# Nanobody substitutions against a cytoplasmic protein from Myxococcia

Target, a cytoplasmic protein from Myxococcia (possibly one domain of it): MTRKMLFLVFTDEACRQNHALLYATDLRSKGHDVKVILEGAATGSFRLLDDKESMFSRLFARAKDMGIIAGACKRASGGCATGREDRNVADIVEREGVQMLSDLEGHAGIEAFVRDGYEVVVF

Starting nanobody, numbered sequentially along the chain: QVQLQESGGGLVQAGGSLRLSCAASGSISRFQRVGWYRQAPGKEREFVAGIFSSGITSYADSVKGRFTISRDNDTVYLQMNSLKPEDTAVYYCAAEELSSNGGYPYTRYWGQGTQVTVSS

Structure prediction before any mutation:
Amino acid sequence: MTRKMLFLVFTDEACRQNHALLYATDLRSKGHDVKVILEGAATGSFRLLDDKESMFSRLFARAKDMGIIAGACKRASGGCATGREDRNVADIVEREGVQMLSDLEGHAGIEAFVRDGYEVVVF
Amino acid sequence: QVQLQESGGGLVQAGGSLRLSCAASGSISRFQRVGWYRQAPGKEREFVAGIFSSGITSYADSVKGRFTISRDNDTVYLQMNSLKPEDTAVYYCAAEELSSNGGYPYTRYWGQGTQVTVSS
């Protein structure tokens, strides 16, 4: 039976982030509907994409090729998670063609996914 | 409106081969992913194989090494070798596209199915 899953990734802990992407790509490859949103401190990991050999970069590229990446929280990408304004993450998000999500007061909303029967998993 | 049409099913002896085809009423290339699923009587529909527009492929463990998914122009194929009686099922093609807003859930379309029967 095909499942619908939304992974919300808040953690900046590398192992958990990488596992979230690993689980998402495995489930998607097996025909489930999977979307991933990076939020909060997790948006800082976009800086890792400049190192193409990092594990995050490889997993992220695969997830992106599989249509899994729904987007990144706009406020978090602008530095709200660190308490400092920093356009570096936001610039990378734009460079990578990742959608900036802001439909909930500048944050990524999830109501559309919940309405469509997605199971929400938080990392 | 998208219509998917499977073809290539039939009756085959165990150990034999079949090739299923999936064509779309438009272009199959617009879909981010095309998958094959199967359903035997009284069982849940199960994943068989999938191919992404990037060329990434995946297979259920029960068919690895025997089945190959591929695409050619606007058609997706499932080559089924070394068929076993337990492969008997209705095989469905499913095509999936990303939503227009990029962050919204996938849209999935199903074919009508094609019967595969493997005799012992």

All structures and binding effects here come from computation, not experiment.

## 1. Tyr106→Phe

With Tyr106→Phe in CDR3, the nanobody is far less likely to bind, by the model. The original tyrosine lies against target Arg28, Asp33, Val34, Lys35 and Gly67, hydrogen bonding to Arg28 and the backbones of Val34 and Gly67. The mutant has no reliable pose, which suggests that the hydroxyl matters in the starting loop. The starting sequence remains the working design.

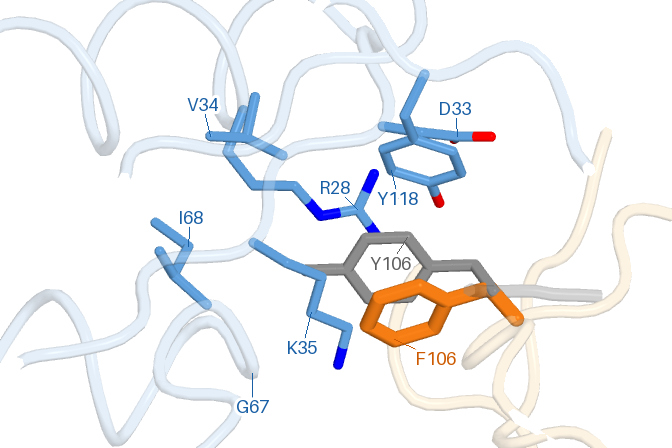
Tyr106→Phe laid onto the earlier pose, with the old side chain gray, the new one orange and target residues, including Arg28, Val34 and Gly67, blue. Throughout, dashed lines are the polar contacts of just the one model drawn; the text follows the consensus of the predictions, so the two can differ.

## 2. Leu98→Val/Asn101→Ser/Tyr104→Pro

This CDR3 mutant scores below the working design. Val98 loses leucine's contact with target Gly67, while Ser101, like the asparagine, only grazes target Gln99. Pro104 meets target Ala112 and Phe113 but gives up tyrosine's hydrogen bond to Asp116. Some CDR1 contacts also disappear, and no single substitution can be blamed.

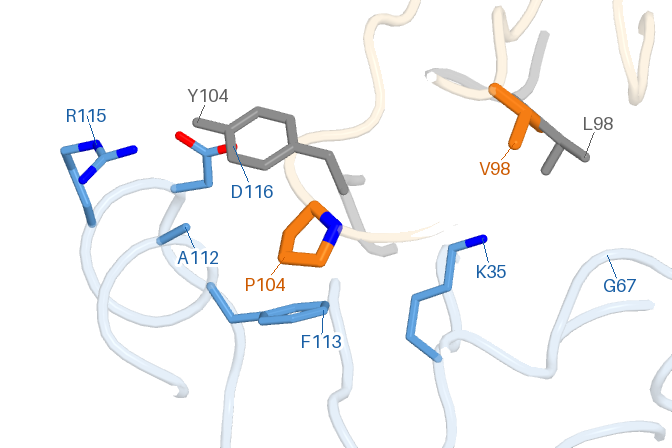
Leu98→Val/Tyr104→Pro with target Gly67, Ala112, Phe113 and Asp116.

## 3. Gln32→Asp/Arg33→Tyr/Tyr106→Trp

Together, these CDR1 and CDR3 substitutions are expected to reduce affinity sharply. Each replaces a hydrogen bonding residue: binder Gln32 bonds to target Arg28 and the Asp65 and Met66 backbones, binder Arg33 to the target Ser29 backbone, and binder Tyr106 to the patch around Arg28. The mutant cannot be placed with confidence, so its contacts are unknown.

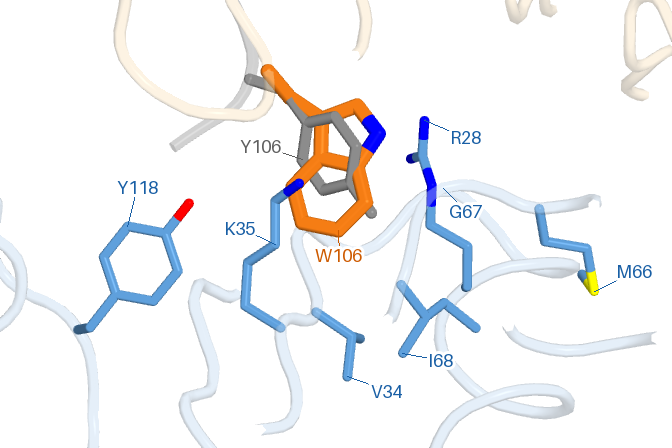
Tyr106→Trp laid onto the earlier pose, near target Arg28, Val34, Lys35 and Gly67.

## 4. Gln32→Tyr/Tyr104→Ile/Tyr106→Phe

The combination underperforms badly in silico. It puts a bulky ring in place of the CDR1 glutamine and removes the CDR3 tyrosines that hydrogen bond to target Asp116 and Arg28. Lost polar contacts are a plausible cause, but no dependable pose emerges to support this.

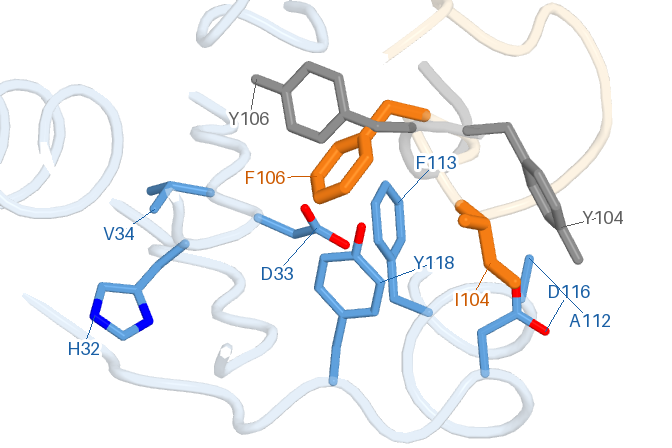
Tyr104→Ile/Tyr106→Phe laid onto the earlier pose, with target Asp33, Val34, Ala112 and Asp116.

## 5. Phe52→Ile

Phe52→Ile in CDR2 scores far below the working design. The phenylalanine rests on target Arg28, Ser29 and Met66, whereas the mutant finds no convincing placement. Isoleucine is also hydrophobic, so this surface probably needs the reach or flat face of the ring.

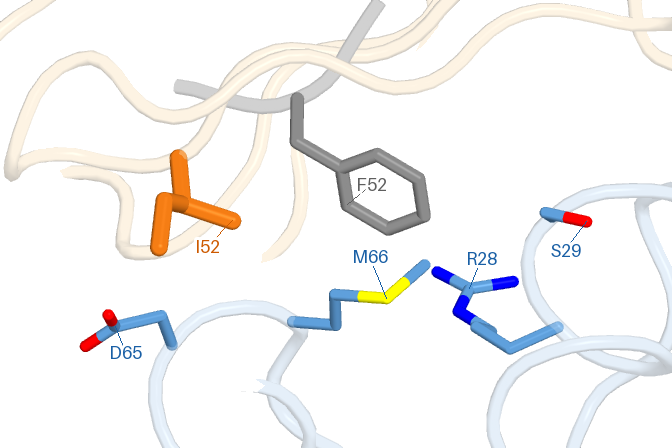
Phe52→Ile beside target Arg28, Ser29, Asp65 and Met66.

## 6. Gln32→Asn/Gly102→Pro/Tyr106→Phe

These substitutions are expected to enhance affinity greatly, and the mutant becomes the working design. Where CDR3 Gly102 only skimmed the surface, Pro102 rests on target Gln99 and makes a backbone hydrogen bond to target Lys35. Phe106 keeps most of tyrosine's packing and loses its hydrogen bonds, but its backbone now bonds to target Tyr118. The shorter Asn32 retains only faint contacts.

Tyr106→Phe was very costly alone, so its effect depends on the accompanying substitutions. Proline may stiffen the loop in a shape that no longer needs the hydroxyl, although its contribution cannot be separated from that of Asn32.

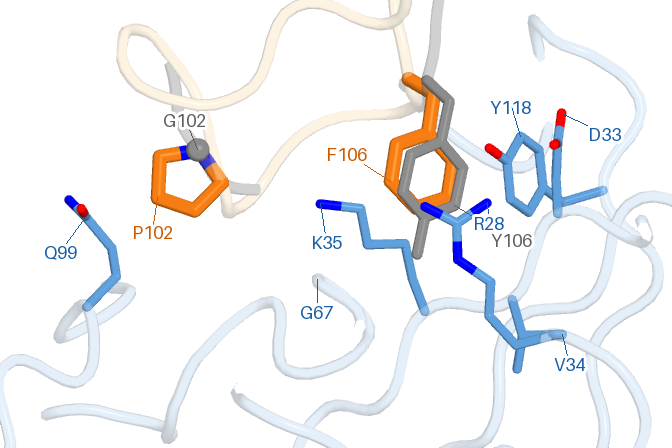
Gly102→Pro/Tyr106→Phe with target Arg28, Lys35, Gln99 and Tyr118.

## 7. Arg33→Gln/Ser58→His/Pro105→Met

With a substitution in each CDR, this mutant is much less likely to bind, by the model. Glutamine removes a positive charge near target Arg28, which might ease repulsion. However, histidine adds bulk where binder Ser58 meets target Ser29, and flexible methionine replaces a proline seated on target Ala112, Phe113, Asp116 and Tyr118. No trustworthy pose results, and the effects cannot be untangled.

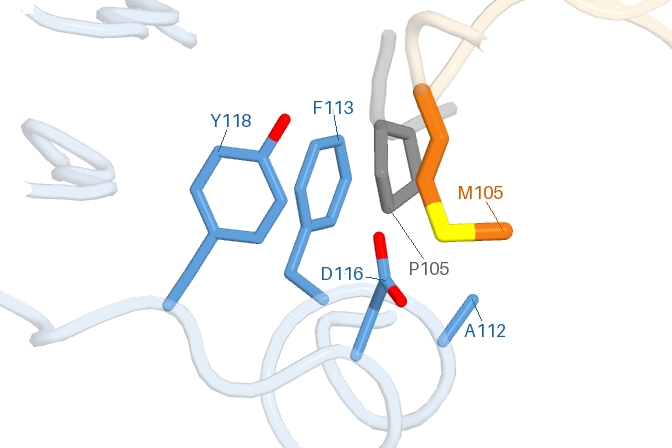
Pro105→Met with target Ala112, Phe113, Asp116 and Tyr118.

## 8. Gly103→Asn/Pro105→Ile/Phe106→Leu

This set of CDR3 substitutions scores far below the working design. Asn103 gains contact with target Phe113, but Ile105 only brushes the patch that proline covered. Leu106 keeps target Asp33 while losing the ring's packing against Arg28, Lys35 and Gly67. The bond from binder Pro102 to Lys35 also goes, suggesting a wider disturbance of the loop.

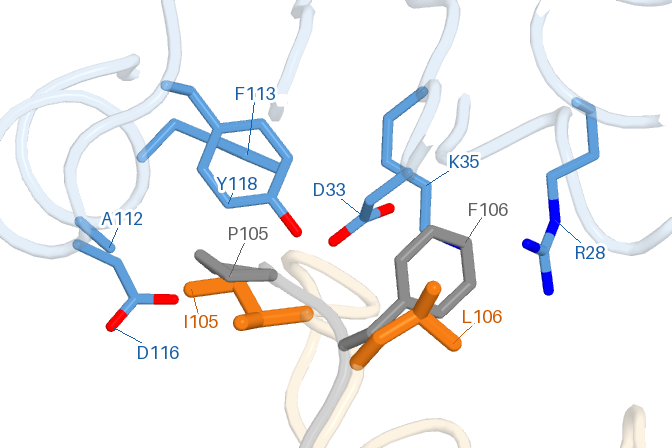
Pro105→Ile/Phe106→Leu with target Arg28, Asp33, Lys35 and Tyr118.

## 9. Tyr104→Ala

Tyr104→Ala in CDR3 outperforms the working design in silico and is carried forward. Tyrosine's contact with target Ala112 gives way to a hydrogen bond from the Ala104 backbone to target Lys35. The pose shifts: binder Asn32 now bonds to target Arg28, and binder Arg33 and Phe52 regain their contacts with target Ser29, though others, such as binder Phe47 on target Gly31, are lost. Removing the large ring may let the main chain settle closer to Lys35.

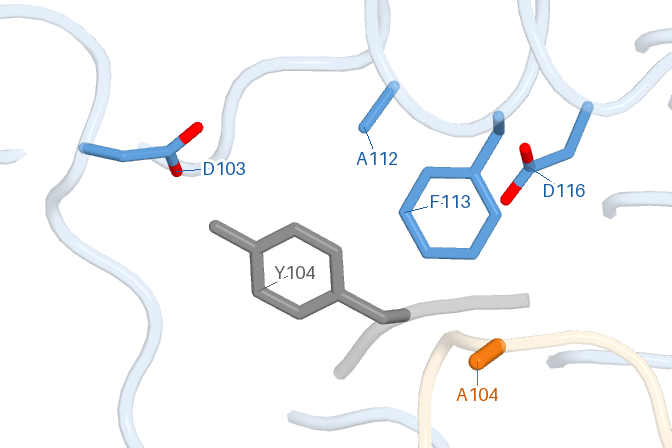
Tyr104→Ala with target Asp103, Ala112, Phe113 and Asp116.

## 10. Leu98→Ala

Trimming CDR3 Leu98 to alanine is expected to reduce affinity. Leucine only grazes target Gly67, and alanine makes no lasting contact. Yet the pose moves, and binder Asn32, Arg33 and Phe52 lose the contacts they just gained. Leucine may therefore act indirectly, by supporting the shape of the loop.

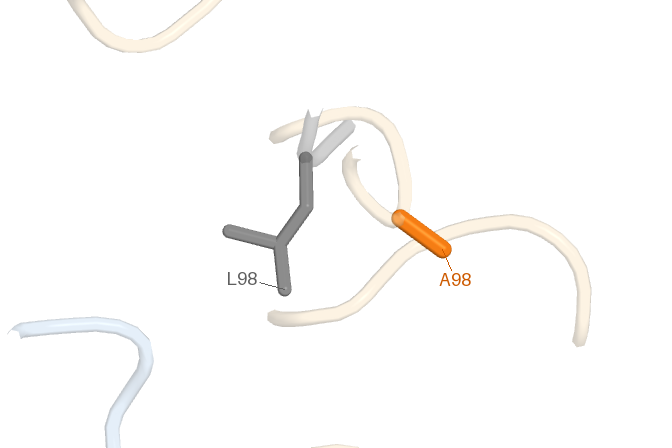
Leu98→Ala, with the old binder laid onto the new pose and no target residue close enough to draw.

## 11. Gly103→Leu

Gly103→Leu in CDR3 scores about level with the working design and is not kept. Glycine makes only glancing contacts, while leucine lies against target Ala70, Leu101 and Phe113. A nonpolar side chain suits that patch, but the added contacts bring no predicted benefit, perhaps because losing glycine's backbone freedom offsets them.

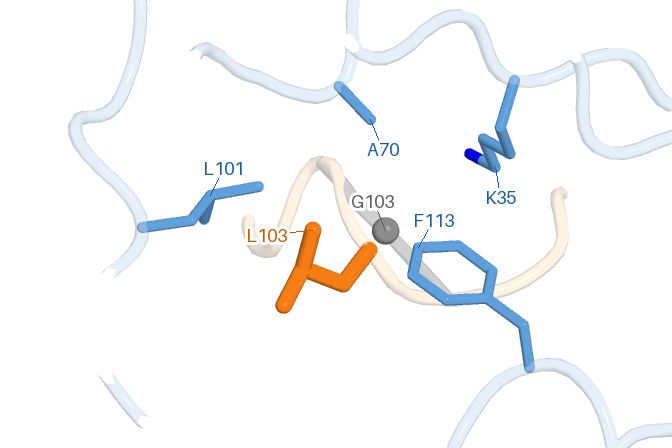
Gly103→Leu with target Lys35, Ala70, Leu101 and Phe113.

## 12. Leu98→Tyr

By the model, Leu98→Tyr makes the nanobody far less likely to bind. Tyrosine loses the light touch on target Gly67 and finds no stable partner. As with alanine, binder Asn32 loses its bond to target Arg28, and binder Arg33 and Phe52 lose target Ser29. Both a smaller and a larger residue thus disturb the same contacts, consistent with a structural role for leucine.

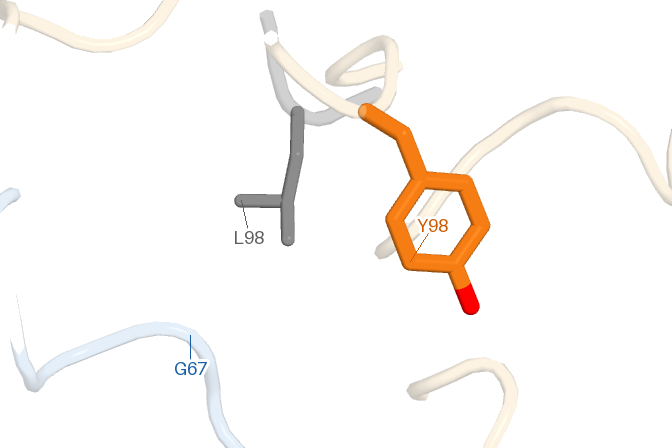
Leu98→Tyr beside target Gly67.

## 13. Ser100→Gly/Gly103→Tyr/Arg108→Lys

This CDR3 mutant underperforms in silico. Binder Tyr103 spreads over target Leu101, Asp103, Ala112 and Phe113 and hydrogen bonds to that aspartate, while Gly100 hardly engages the target. Lys108 loses arginine's hydrogen bonds to target Thr2 and the Gly31 backbone, plausibly because an amine cannot bridge partners as a guanidinium group can. Binder Asn32 also releases target Arg28. These losses may outweigh the new packing.

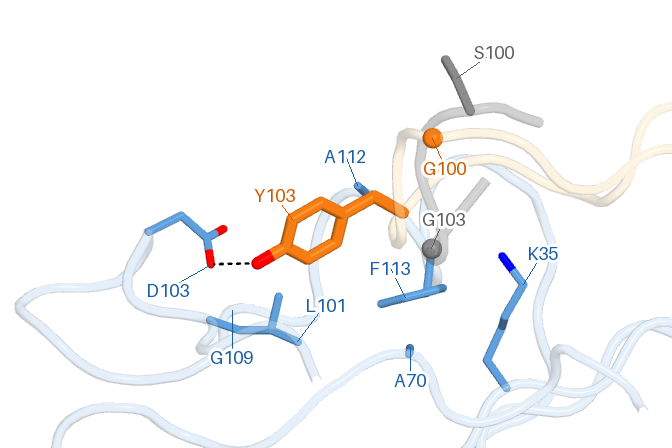
Ser100→Gly/Gly103→Tyr with target Leu101, Asp103, Ala112 and Phe113.

## 14. Asn101→Met/Gly103→Trp/Arg108→Lys

These CDR3 substitutions are expected to reduce affinity severely. Trp103 covers target Gln99, Leu101 and Phe113, binder Met101 has no persistent contact, and Lys108 again lacks arginine's hydrogen bonds. Mutant 13 shares the lysine, so the larger drop presumably involves the other substitutions, but the contacts do not show how.

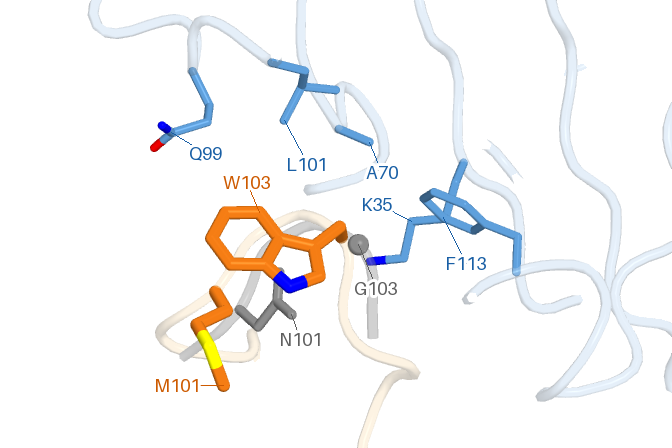
Asn101→Met/Gly103→Trp with target Gln99, Leu101 and Phe113.

## 15. Arg33→Tyr

Arg33→Tyr in CDR1 scores below the working design. It removes the like charge near target Arg28, but also the hydrogen bond to the target Ser29 backbone, and the ring only skims Arg28 and Gly31. Binder Asn32 and Ala104 lose their bonds to target Arg28 and Lys35, respectively. Arginine's help in holding the pose seems worth more than any repulsion costs.

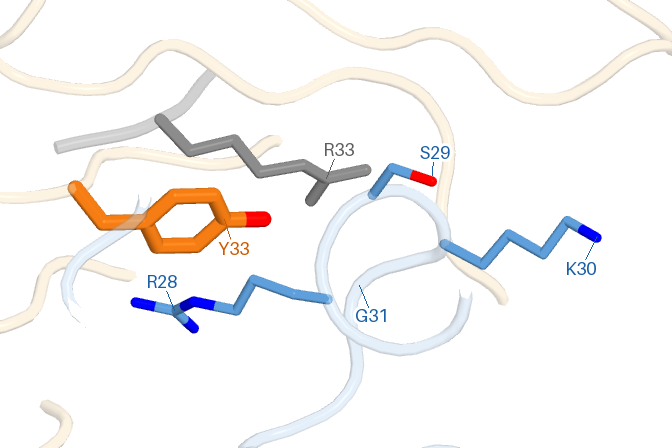
Arg33→Tyr with target Arg28, Ser29, Lys30 and Gly31.

## 16. Pro105→Trp

Pro105→Trp in CDR3 underperforms by a wide margin in silico. Proline fits against target Lys4, Asp116 and Tyr118, and with tryptophan the complex cannot be modelled reliably. The indole may be too large for this site, and the loop also loses proline's backbone restraint.

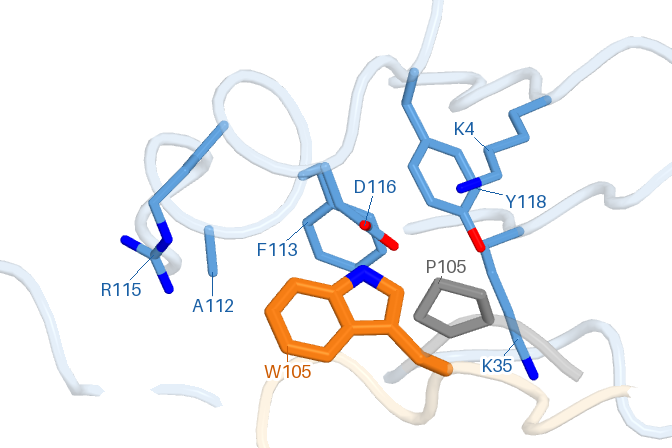
Pro105→Trp with target Lys4, Phe113, Asp116 and Tyr118.

## 17. Gly103→Asn

Alone, Gly103→Asn leaves the nanobody much less likely to bind, by the model. Asparagine contacts target Phe113, but binder Asn32, Phe106 and Arg108 lose their hydrogen bonds to target Arg28, Asp33 and Thr2, respectively. Since leucine is tolerated at a similar size, the likely problem is a polar amide lying unpaired against a nonpolar patch.

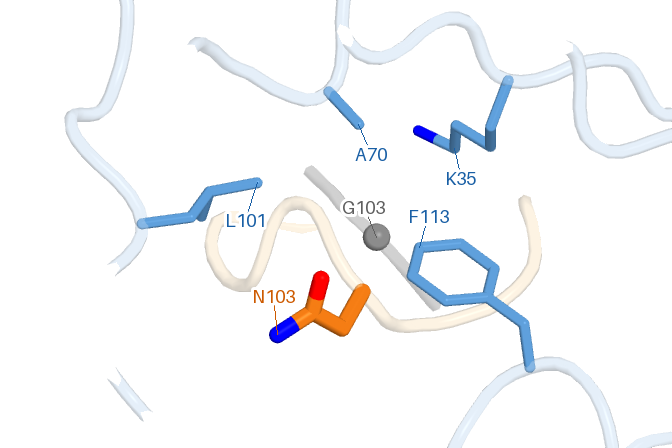
Gly103→Asn with target Lys35, Ala70, Leu101 and Phe113.

## 18. Pro105→Ile

Pro105→Ile scores far below the working design. Isoleucine keeps the contact with target Tyr118 but not those with Lys4 and Asp116. On either side, the backbone hydrogen bonds from binder Pro102 to target Lys35 and from binder Phe106 to target Asp33 disappear. Proline probably sets a loop geometry that hydrophobicity alone cannot supply.

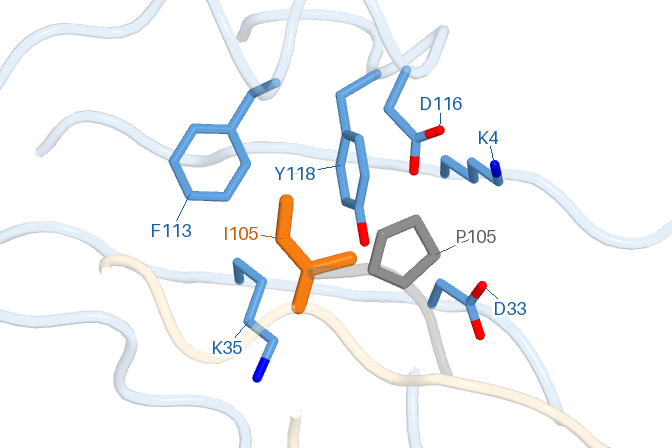
Pro105→Ile with target Lys4, Asp33, Lys35, Asp116 and Tyr118.

## The final design

The best design is mutant 9, which carries Gln32→Asn/Gly102→Pro/Tyr104→Ala/Tyr106→Phe. It scores far above the starting nanobody, and its interface is predicted with confidence.

Final sequence: QVQLQESGGGLVQAGGSLRLSCAASGSISRFNRVGWYRQAPGKEREFVAGIFSSGITSYADSVKGRFTISRDNDTVYLQMNSLKPEDTAVYYCAAEELSSNPGAPFTRYWGQGTQVTVSS

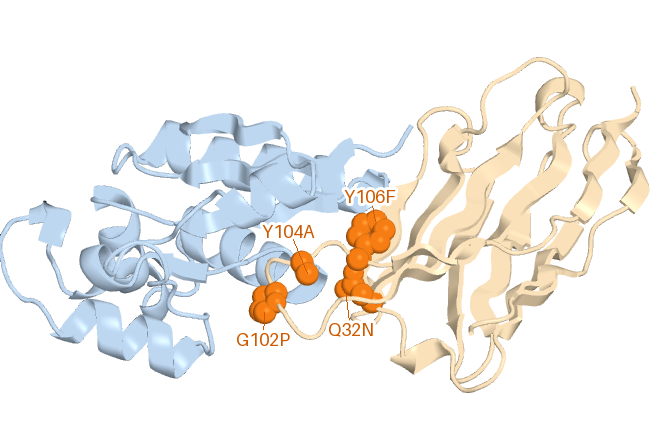
The whole final complex, with the target pale blue, the binder pale orange and the side chains that differ from the start as orange spheres.

## What this target wants from a binder

The predictions favor a CDR3 that presents its backbone to the target's strand residues: binder Pro102 and a small Ala104 bond to target Lys35, and binder Phe106 bonds to target Asp33. Binder position 105 is best as proline, against target Lys4, Asp116 and Tyr118. Position 106 favors an aromatic ring against target Arg28, though phenylalanine succeeds only alongside Asn32 and Pro102. Arginine at binder position 108 links target Thr2 and Gly31.

On the target's helices, the predictions favor aromatic binder Phe52 across target Arg28, Ser29 and Met66, with hydrogen bonds from binder Asn32 and Arg33. Binder Glu96 forms a salt bridge with Arg28, and binder Phe47, Ile56 and Ser58 meet target Lys30, Met66 and Ser29, respectively, although none of these is tested alone.

The changes to avoid in the binder are replacing Pro105 or Phe52, resizing Leu98 and trading Arg33 for tyrosine. Lysine at 108 is suspect, but appears only in combinations. Position 103 accepts glycine or leucine and disfavors polar asparagine, and mutants with large rings there score lower despite their added packing. Overall, the predictions favor preserving loop shape and hydrogen bonds over adding side-chain bulk.